User: The target is a DUF302 domain-containing protein from Acidilobus.

Target sequence: MKKIAAEAREVVKEIRDLGYRCSEPEDVGDCLESYVELDDNVVRLVFLQPRYTDLILVKLTDEVSGCEEAIYSPRGLYVLANNPREAADAIISKAKMLIAKPRSGPS

Starting nanobody, numbered sequentially along the chain: EVQLVESGGGQVETGGSLRLSCQASGSLSDFLFVAWFRQRPGKEREFVATITIKGGTTTYGSSVKGRFTISRDNAKSTVYLQMNSLKPEDTAVYYCYAQYERGSSWGQGTQVTVSS

This is the structural model for those sequences.
């Protein structure tokens, strides 16, 4: 969590430099999370430690649930990036895709 | 630190209604979103509903969708949870949660008891 927390803070800094409100990463038990505001929506960022690489791994979701539920949910999008700036760019791009999707099914 | 105070809890019969209020000590505009969570007896705290402050976009937990409505009144710095068609399974302590850029805050909770 120590290394991932430092990386998460740098990613959040880059997101803020891109012009988006973004909360400080918080340790909420089994994961590290942050929230980014895009227009009228908020997207949850779950920072994960990949097992076999030093890459930055972030799951983007519109669910406010427990860490394990968010991690194993089929909903959401993933970002895998080499550095915080690349991660921030990808996060914003994919977050826009996530909030642009119509709600699934008859909702 | 922002303080949140819940109110409106109490005892109600199955099928009844209650409205919970969460009043913030500062402006709601500082928040990204406000949410309601609940903790049922012997269970972990679970998500109930959320509202984004800027856009008013709402989401709900599957067990309450269609029965509960979250809303806000920015002038009163207050977020509401309207709970209709209450069931004994809705018995819990309900907590208000606010997320802002520098951190987050929890209220102390309000008890809702739904009797048969």

Model: All structures and binding effects here are model predictions, so experiments might show something different.

User: Characterise the binding outcome of E101→D in the nanobody's CDR3.

Model: Binding is predicted to be impaired. E101 forms a salt bridge with target R16 and a hydrogen bond to the target's C22 backbone. The shorter aspartate loses both and pairs with target R21, while binder S29 and F31 lose their backbone bonds to that arginine. The new pairing may disturb CDR1's hold. The starting design remains the current lead.

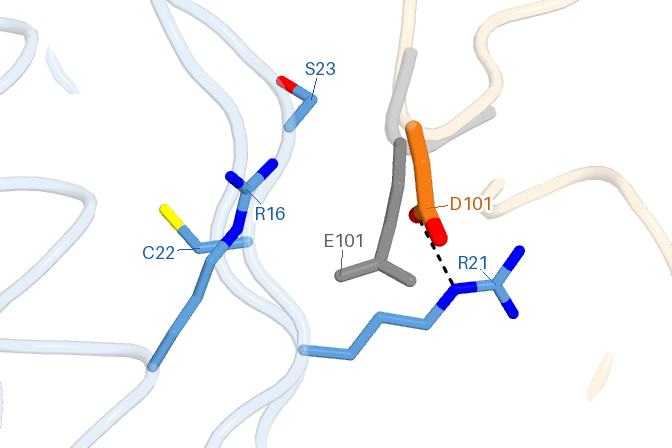
E101→D near target R16, R21, C22 and S23, with the old side chain gray, the new one orange and target residues blue. In every panel, a dashed line is a polar contact in that particular model; a bond that most other predictions lack is treated as absent in the text.

User: Does the nanobody bind better with T50→D in CDR2?

Model: No, it is predicted to bind worse. T50 makes no steady target contact, and with aspartate the variant has no reliable docking position. A charge may be unwelcome near the target's hydrophobic V64, but no contacts confirm that.

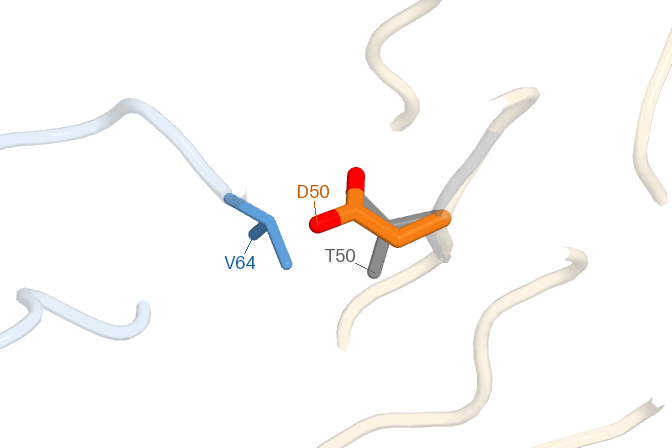
T50→D overlaid on the earlier design's pose, beside target V64.

User: After L32→M in CDR1, does it bind more or less avidly?

Model: Apparently neither; predicted binding looks unchanged. Leucine rests against target Y35, and methionine also reaches R21 and V36. Elsewhere, binder K54 leaves target E37 and binder E101 loses its bond to C22, perhaps offsetting the gain. The current lead stays.

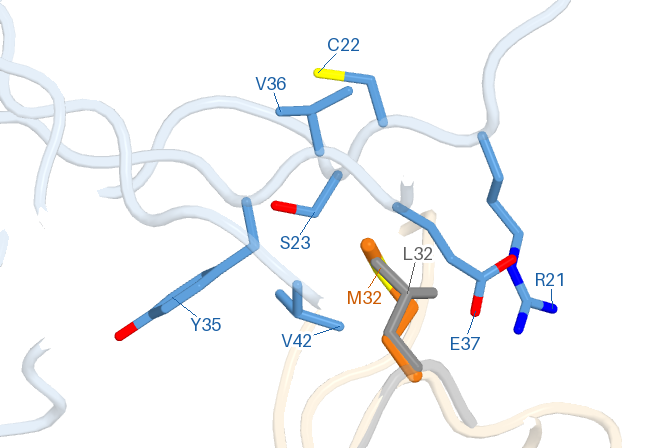
L32→M among target residues including R21, Y35 and V36.

User: Is binding lost with L32→F/Q99→K?

Model: No, a large gain is predicted, and this variant becomes the current lead. Where leucine meets only target Y35, phenylalanine spreads across R21, C22, S23, Y35, E37 and V42. In CDR3, Q99 lies against target S23 and Y35; lysine keeps the Y35 contact and adds salt bridges to E26 and E33. A broad ring and a positive charge facing acids both plausibly help, though their shares cannot be separated.

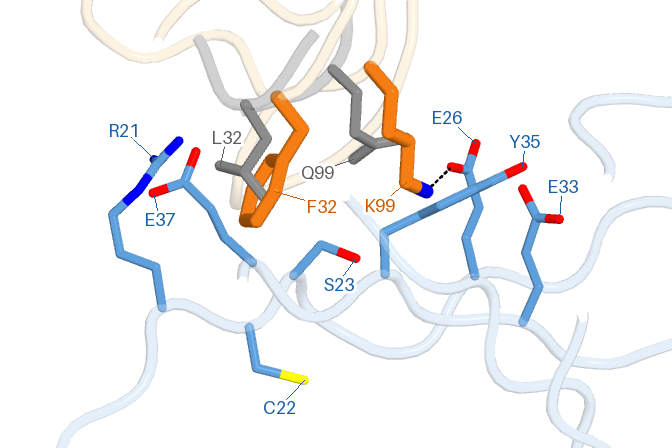
L32→F/Q99→K with target R21, E26, E33, Y35 and E37.

User: How would you characterise the impact of F31→L in CDR1 on the bound state?

Model: The modelled bound state is essentially unaltered. Either residue bonds to target R21 through its backbone, so the ring appears dispensable. The current lead keeps F31.

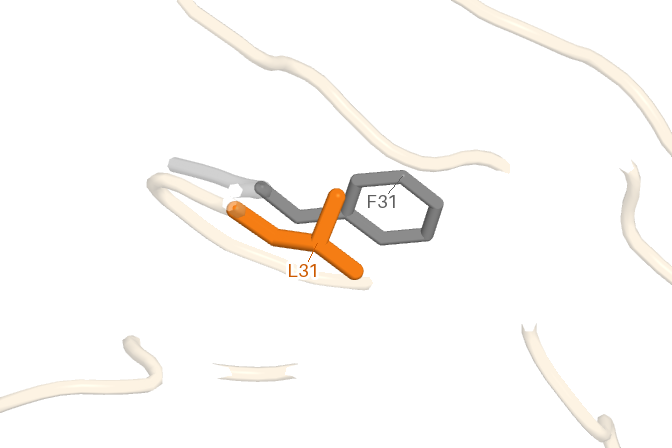
F31→L, with no target residue close enough to be drawn.

User: Characterise the binding outcome of F32→Y/K54→L.

Model: Predicted binding is impaired. Tyrosine keeps phenylalanine's contacts and adds hydrogen bonds to the backbone of target C22 and S23. In CDR2, leucine touches target E37 as lysine does, but offers that acid no positive charge. Binder E101 also comes close to the like-charged target E24. Either substitution could be responsible, and the extra hydrogen bonds are not enough to compensate.

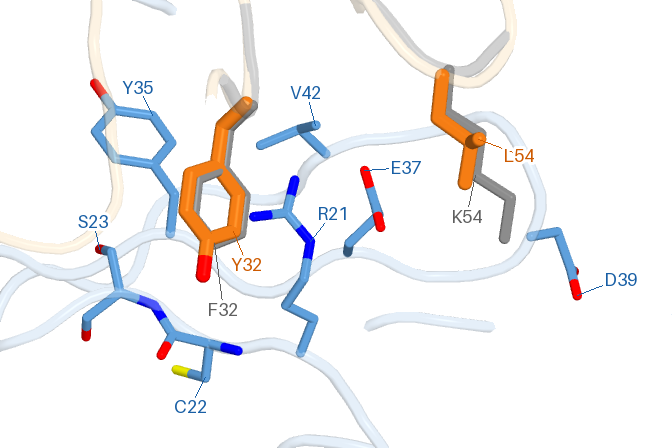
F32→Y/K54→L with target R21, C22, S23, Y35 and E37.

User: Does it bind better with D30→N/Y100→G?

Model: No, worse, according to the prediction. In CDR1, D30 has a backbone hydrogen bond to target R21, which N30 only grazes. In CDR3, position 100 hardly meets target S23 with either residue. This variant cannot tell us which substitution does the damage.

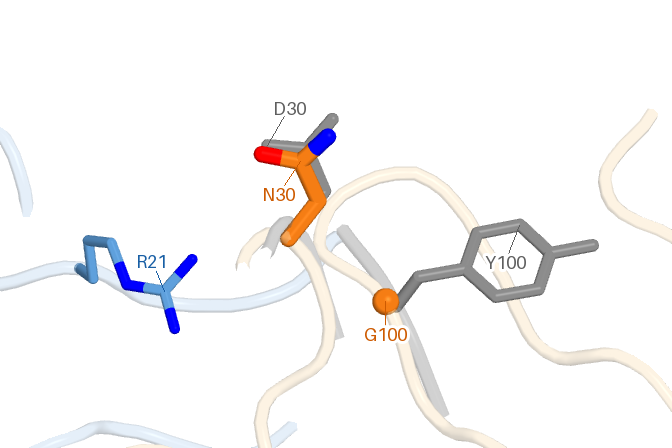
D30→N/Y100→G with target R21.

User: After Y100→G alone, does it bind more or less avidly?

Model: Less avidly, the prediction suggests. The faint contact with target S23 persists, but other binder residues let go: F31 of target R21, F33 of V64, and T52 of the D40 backbone. Tyrosine may support the binding loops in a way that flexible glycine cannot. This substitution could also account for the previous variant's decline.

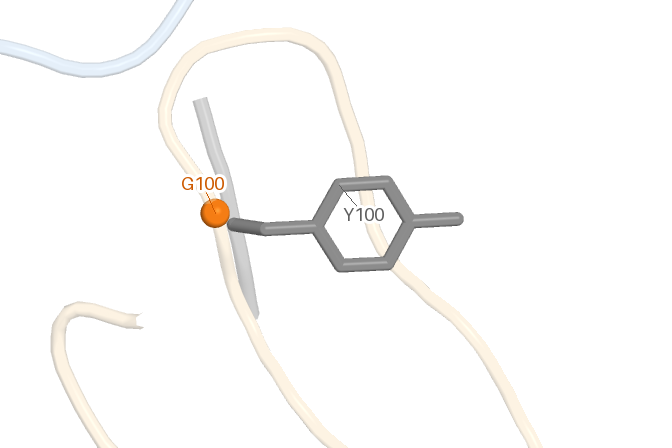
Y100→G, with no target residue near enough to be shown.

User: Is binding lost with T57→I/Y100→G?

Model: Yes, predicted binding declines. In CDR2, T57 hydrogen-bonds to the backbone of target D40; isoleucine has no hydroxyl and instead leans on D40 and N41. Position 100 still only brushes target S23. Since Y100→G is unfavourable alone, isoleucine need not be at fault.

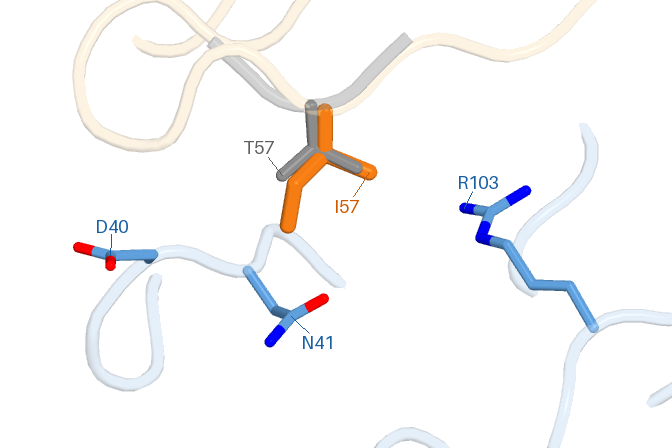
T57→I beside target D40, N41 and R103.

User: How does D30→K/K54→Y affect the bound state?

Model: The modelled bound state is strongly destabilised. K30 loses the backbone bond to target R21 and puts a positive charge near that arginine. Y54 gives up lysine's packing against target E37, only skimming R21, E37 and D40. Both changes make the charges less complementary, a plausible cause, although neither is isolated.

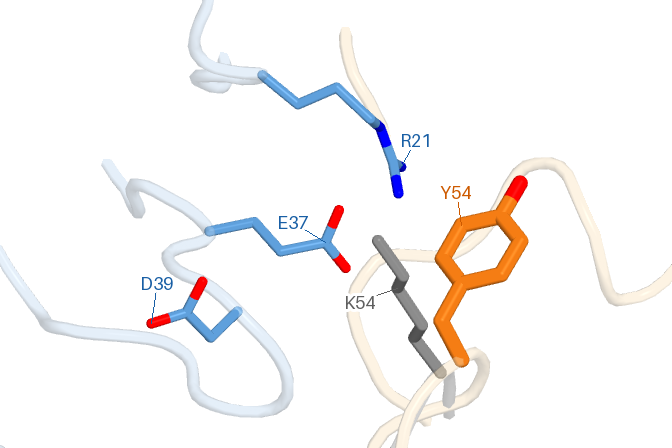
K54→Y near target R21, E37 and D39.

User: Characterise the binding outcome of D30→N/T57→I.

Model: Predicted binding is about the same, so the current lead stays. N30 retains the backbone bond to target R21, and I57 trades threonine's hydrogen bond for packing against target D40 and N41. The pair is tolerated, which points to Y100→G as the likely problem when either accompanies it.

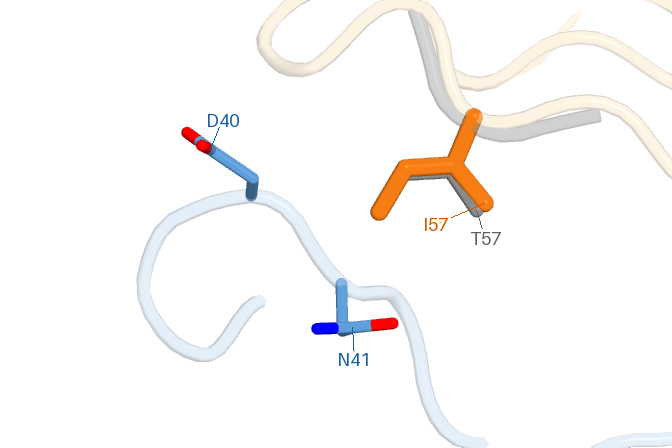
T57→I next to target D40 and N41.

User: Does it bind better with K99→I?

Model: No, the prediction is worse. Isoleucine still lies against target Y35 but cannot form lysine's salt bridges with E26 and E33. Binder S104 gains a backbone bond to target E26, while binder T57 loses its bond to D40. This single substitution suggests that lysine's charge matters beyond its packing.

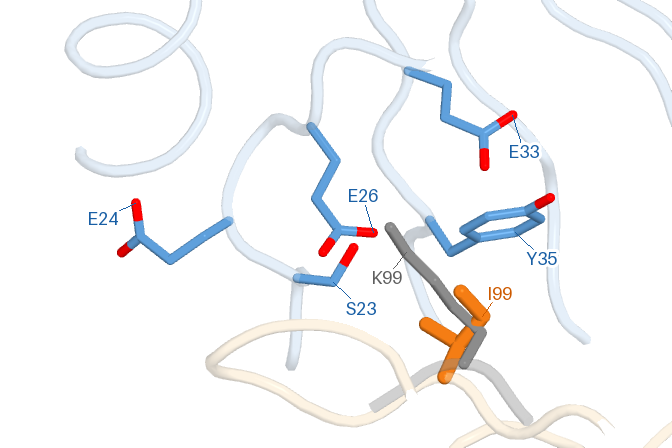
K99→I facing target E26, E33 and Y35.

User: After R102→K in CDR3, does it bind more or less avidly?

Model: Apparently neither; computed binding holds steady. Both side chains are positive and make only glancing contact with target E24, so little changes. The current lead keeps R102.

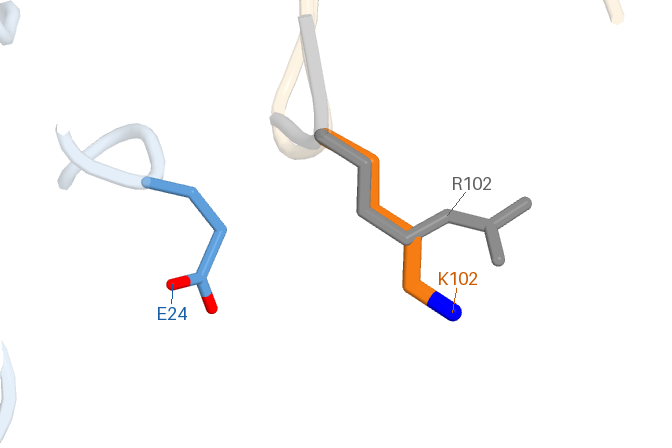
R102→K near target E24.

User: Is binding lost with Y100→S/E101→L?

Model: Yes, predicted binding falls sharply. L101 keeps the backbone-to-backbone hydrogen bond with target E24 but loses the salt bridge to R16. S100, like tyrosine, scarcely touches target S23. Removing the ring may again unsettle the loops, and leucine may suit these polar surroundings poorly, but the effects are entangled.

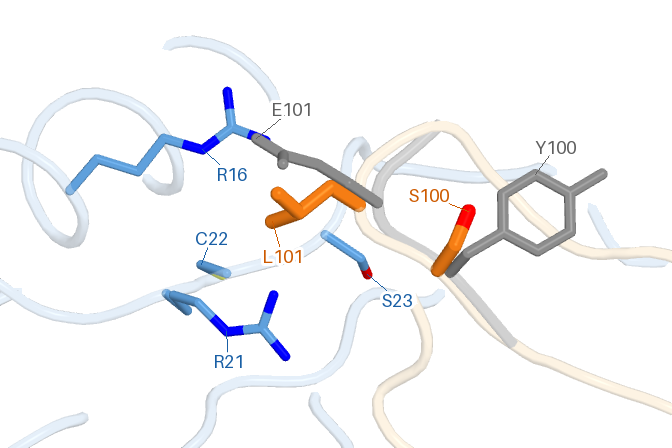
Y100→S/E101→L with target R16, R21, C22 and S23.

User: What is the impact of E101→Q on the bound state?

Model: It is predicted to be essentially unaltered. Glutamine gives up the salt bridge to target R16, keeps the backbone pairing with E24 and hydrogen-bonds to the C22 backbone. The bridge therefore looks replaceable, and its loss alone is unlikely to explain the previous variant. The current lead is retained.

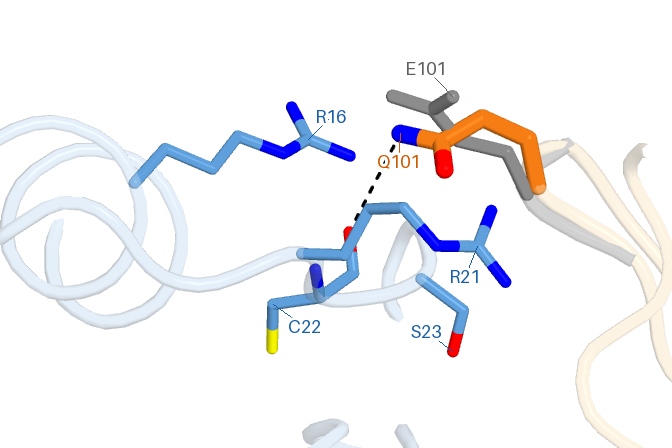
E101→Q beside target R16, R21, C22 and S23.

User: Characterise the binding outcome of D30→G/T57→I.

Model: Binding is predicted to be about unchanged. Even glycine preserves position 30's bond to target R21, since that uses the binder's backbone. I57 again swaps a hydrogen bond for contact with target D40 and N41. Neither substitution is carried forward.

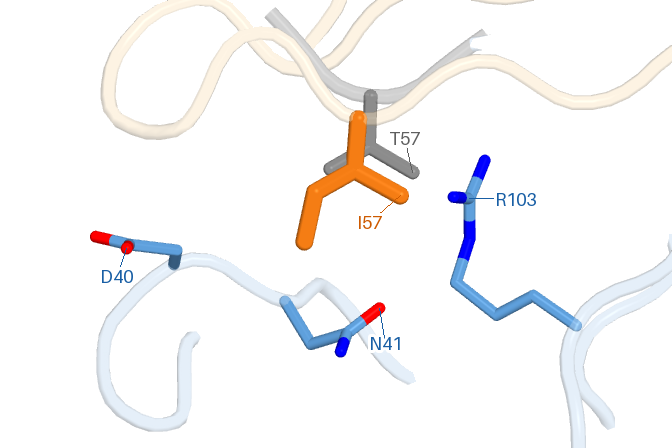
T57→I with target D40, N41 and R103.

User: Does it bind better with F32→I/Y97→F?

Model: No, far worse in the prediction, and the nanobody docks differently. I32 abandons the whole patch that phenylalanine covers around target Y35 and meets D62 instead. At the base of CDR3, Y97 only grazes target E33, whereas F97 sits against N41 and V42. Losing the ring at 32 may remove an anchor, though Y97→F could contribute too.

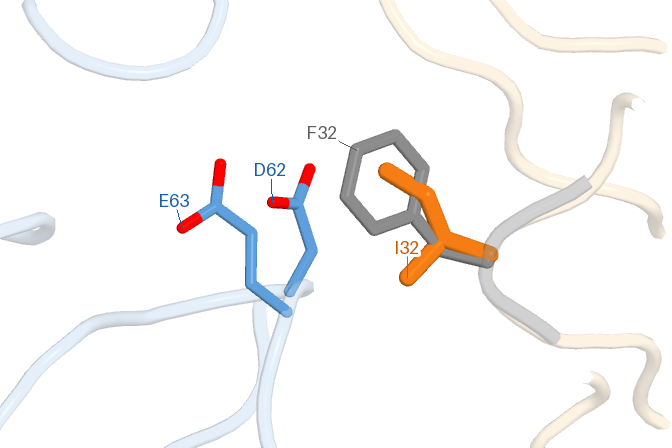
F32→I with the old binder overlaid on the new pose, near target D62 and E63.

User: After K99→V/G103→N, does it bind more or less avidly?

Model: Much less avidly, by the prediction. Valine retains contact with target Y35 but forfeits the salt bridges to E26 and E33, as isoleucine does. Position 103 in CDR3 hardly reaches target E26 before or after. The drop exceeds that of K99→I, perhaps because valine is smaller or because the loop needs glycine's flexibility.

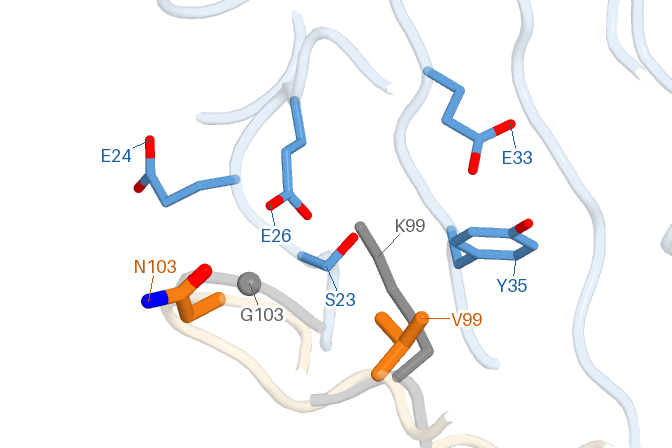
K99→V/G103→N with target E24, E26, E33 and Y35.

User: Is binding lost with E101→T?

Model: No, predicted binding improves, and this variant becomes the current lead. Threonine loses the salt bridge to target R16 but keeps the backbone pairing with E24, and binder D30 gains a salt bridge to target R21. Its branched side chain may favour the extended backbone that pairs with E24. Removing the charge seems insufficient as an explanation, since glutamine brings no gain.

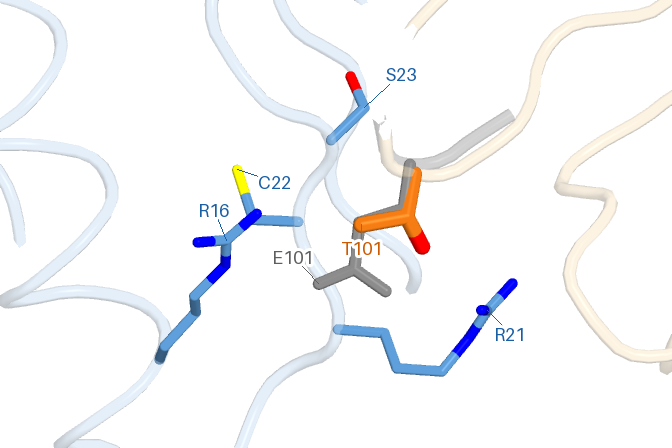
E101→T near target R16, R21, C22 and S23.

User: Which design is best overall?

Model: The one carrying L32→F/Q99→K/E101→T. It is predicted to bind far better than the starting nanobody, with a confidently modelled interface.

Its sequence is: EVQLVESGGGQVETGGSLRLSCQASGSLSDFFFVAWFRQRPGKEREFVATITIKGGTTTYGSSVKGRFTISRDNAKSTVYLQMNSLKPEDTAVYYCYAKYTRGSSWGQGTQVTVSS

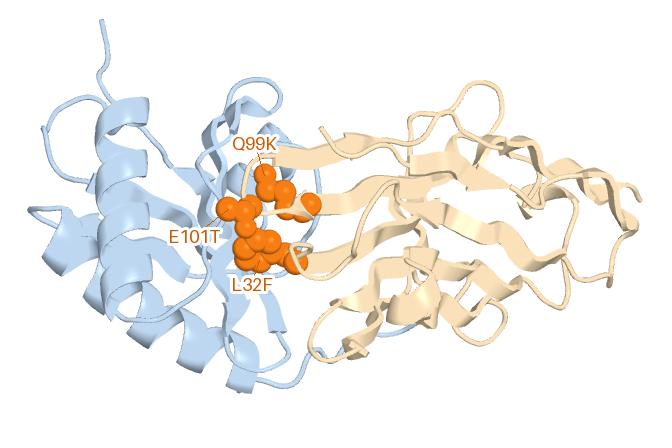
The final complex, with the target pale blue, the binder pale orange and side chains that differ from the start as orange spheres.

User: What does this target want from a binder?

Model: The predictions favour phenylalanine at binder position 32, covering the target surface around Y35, and lysine at 99, pairing with target E26 and E33. At 101 they favour threonine, small and neutral, with its backbone bonded to target E24. Around these, binder D30 and the F31 backbone hold target R21, binder F33 and F37 meet V64, binder K54 lies against E37, and binder T52 and T57 bond to the D40 backbone.

Modelled binding tolerates leucine at 31, lysine at 102, and isoleucine at 57 alongside asparagine or glycine at 30. The predictions argue against aspartate at 50 or 101, aliphatic replacements for K99, and removing Y100, which seems to matter despite hardly touching the target. Replacing F32 or K54 in the improved design, or putting lysine at 30, also looks risky, though that evidence comes only from paired substitutions.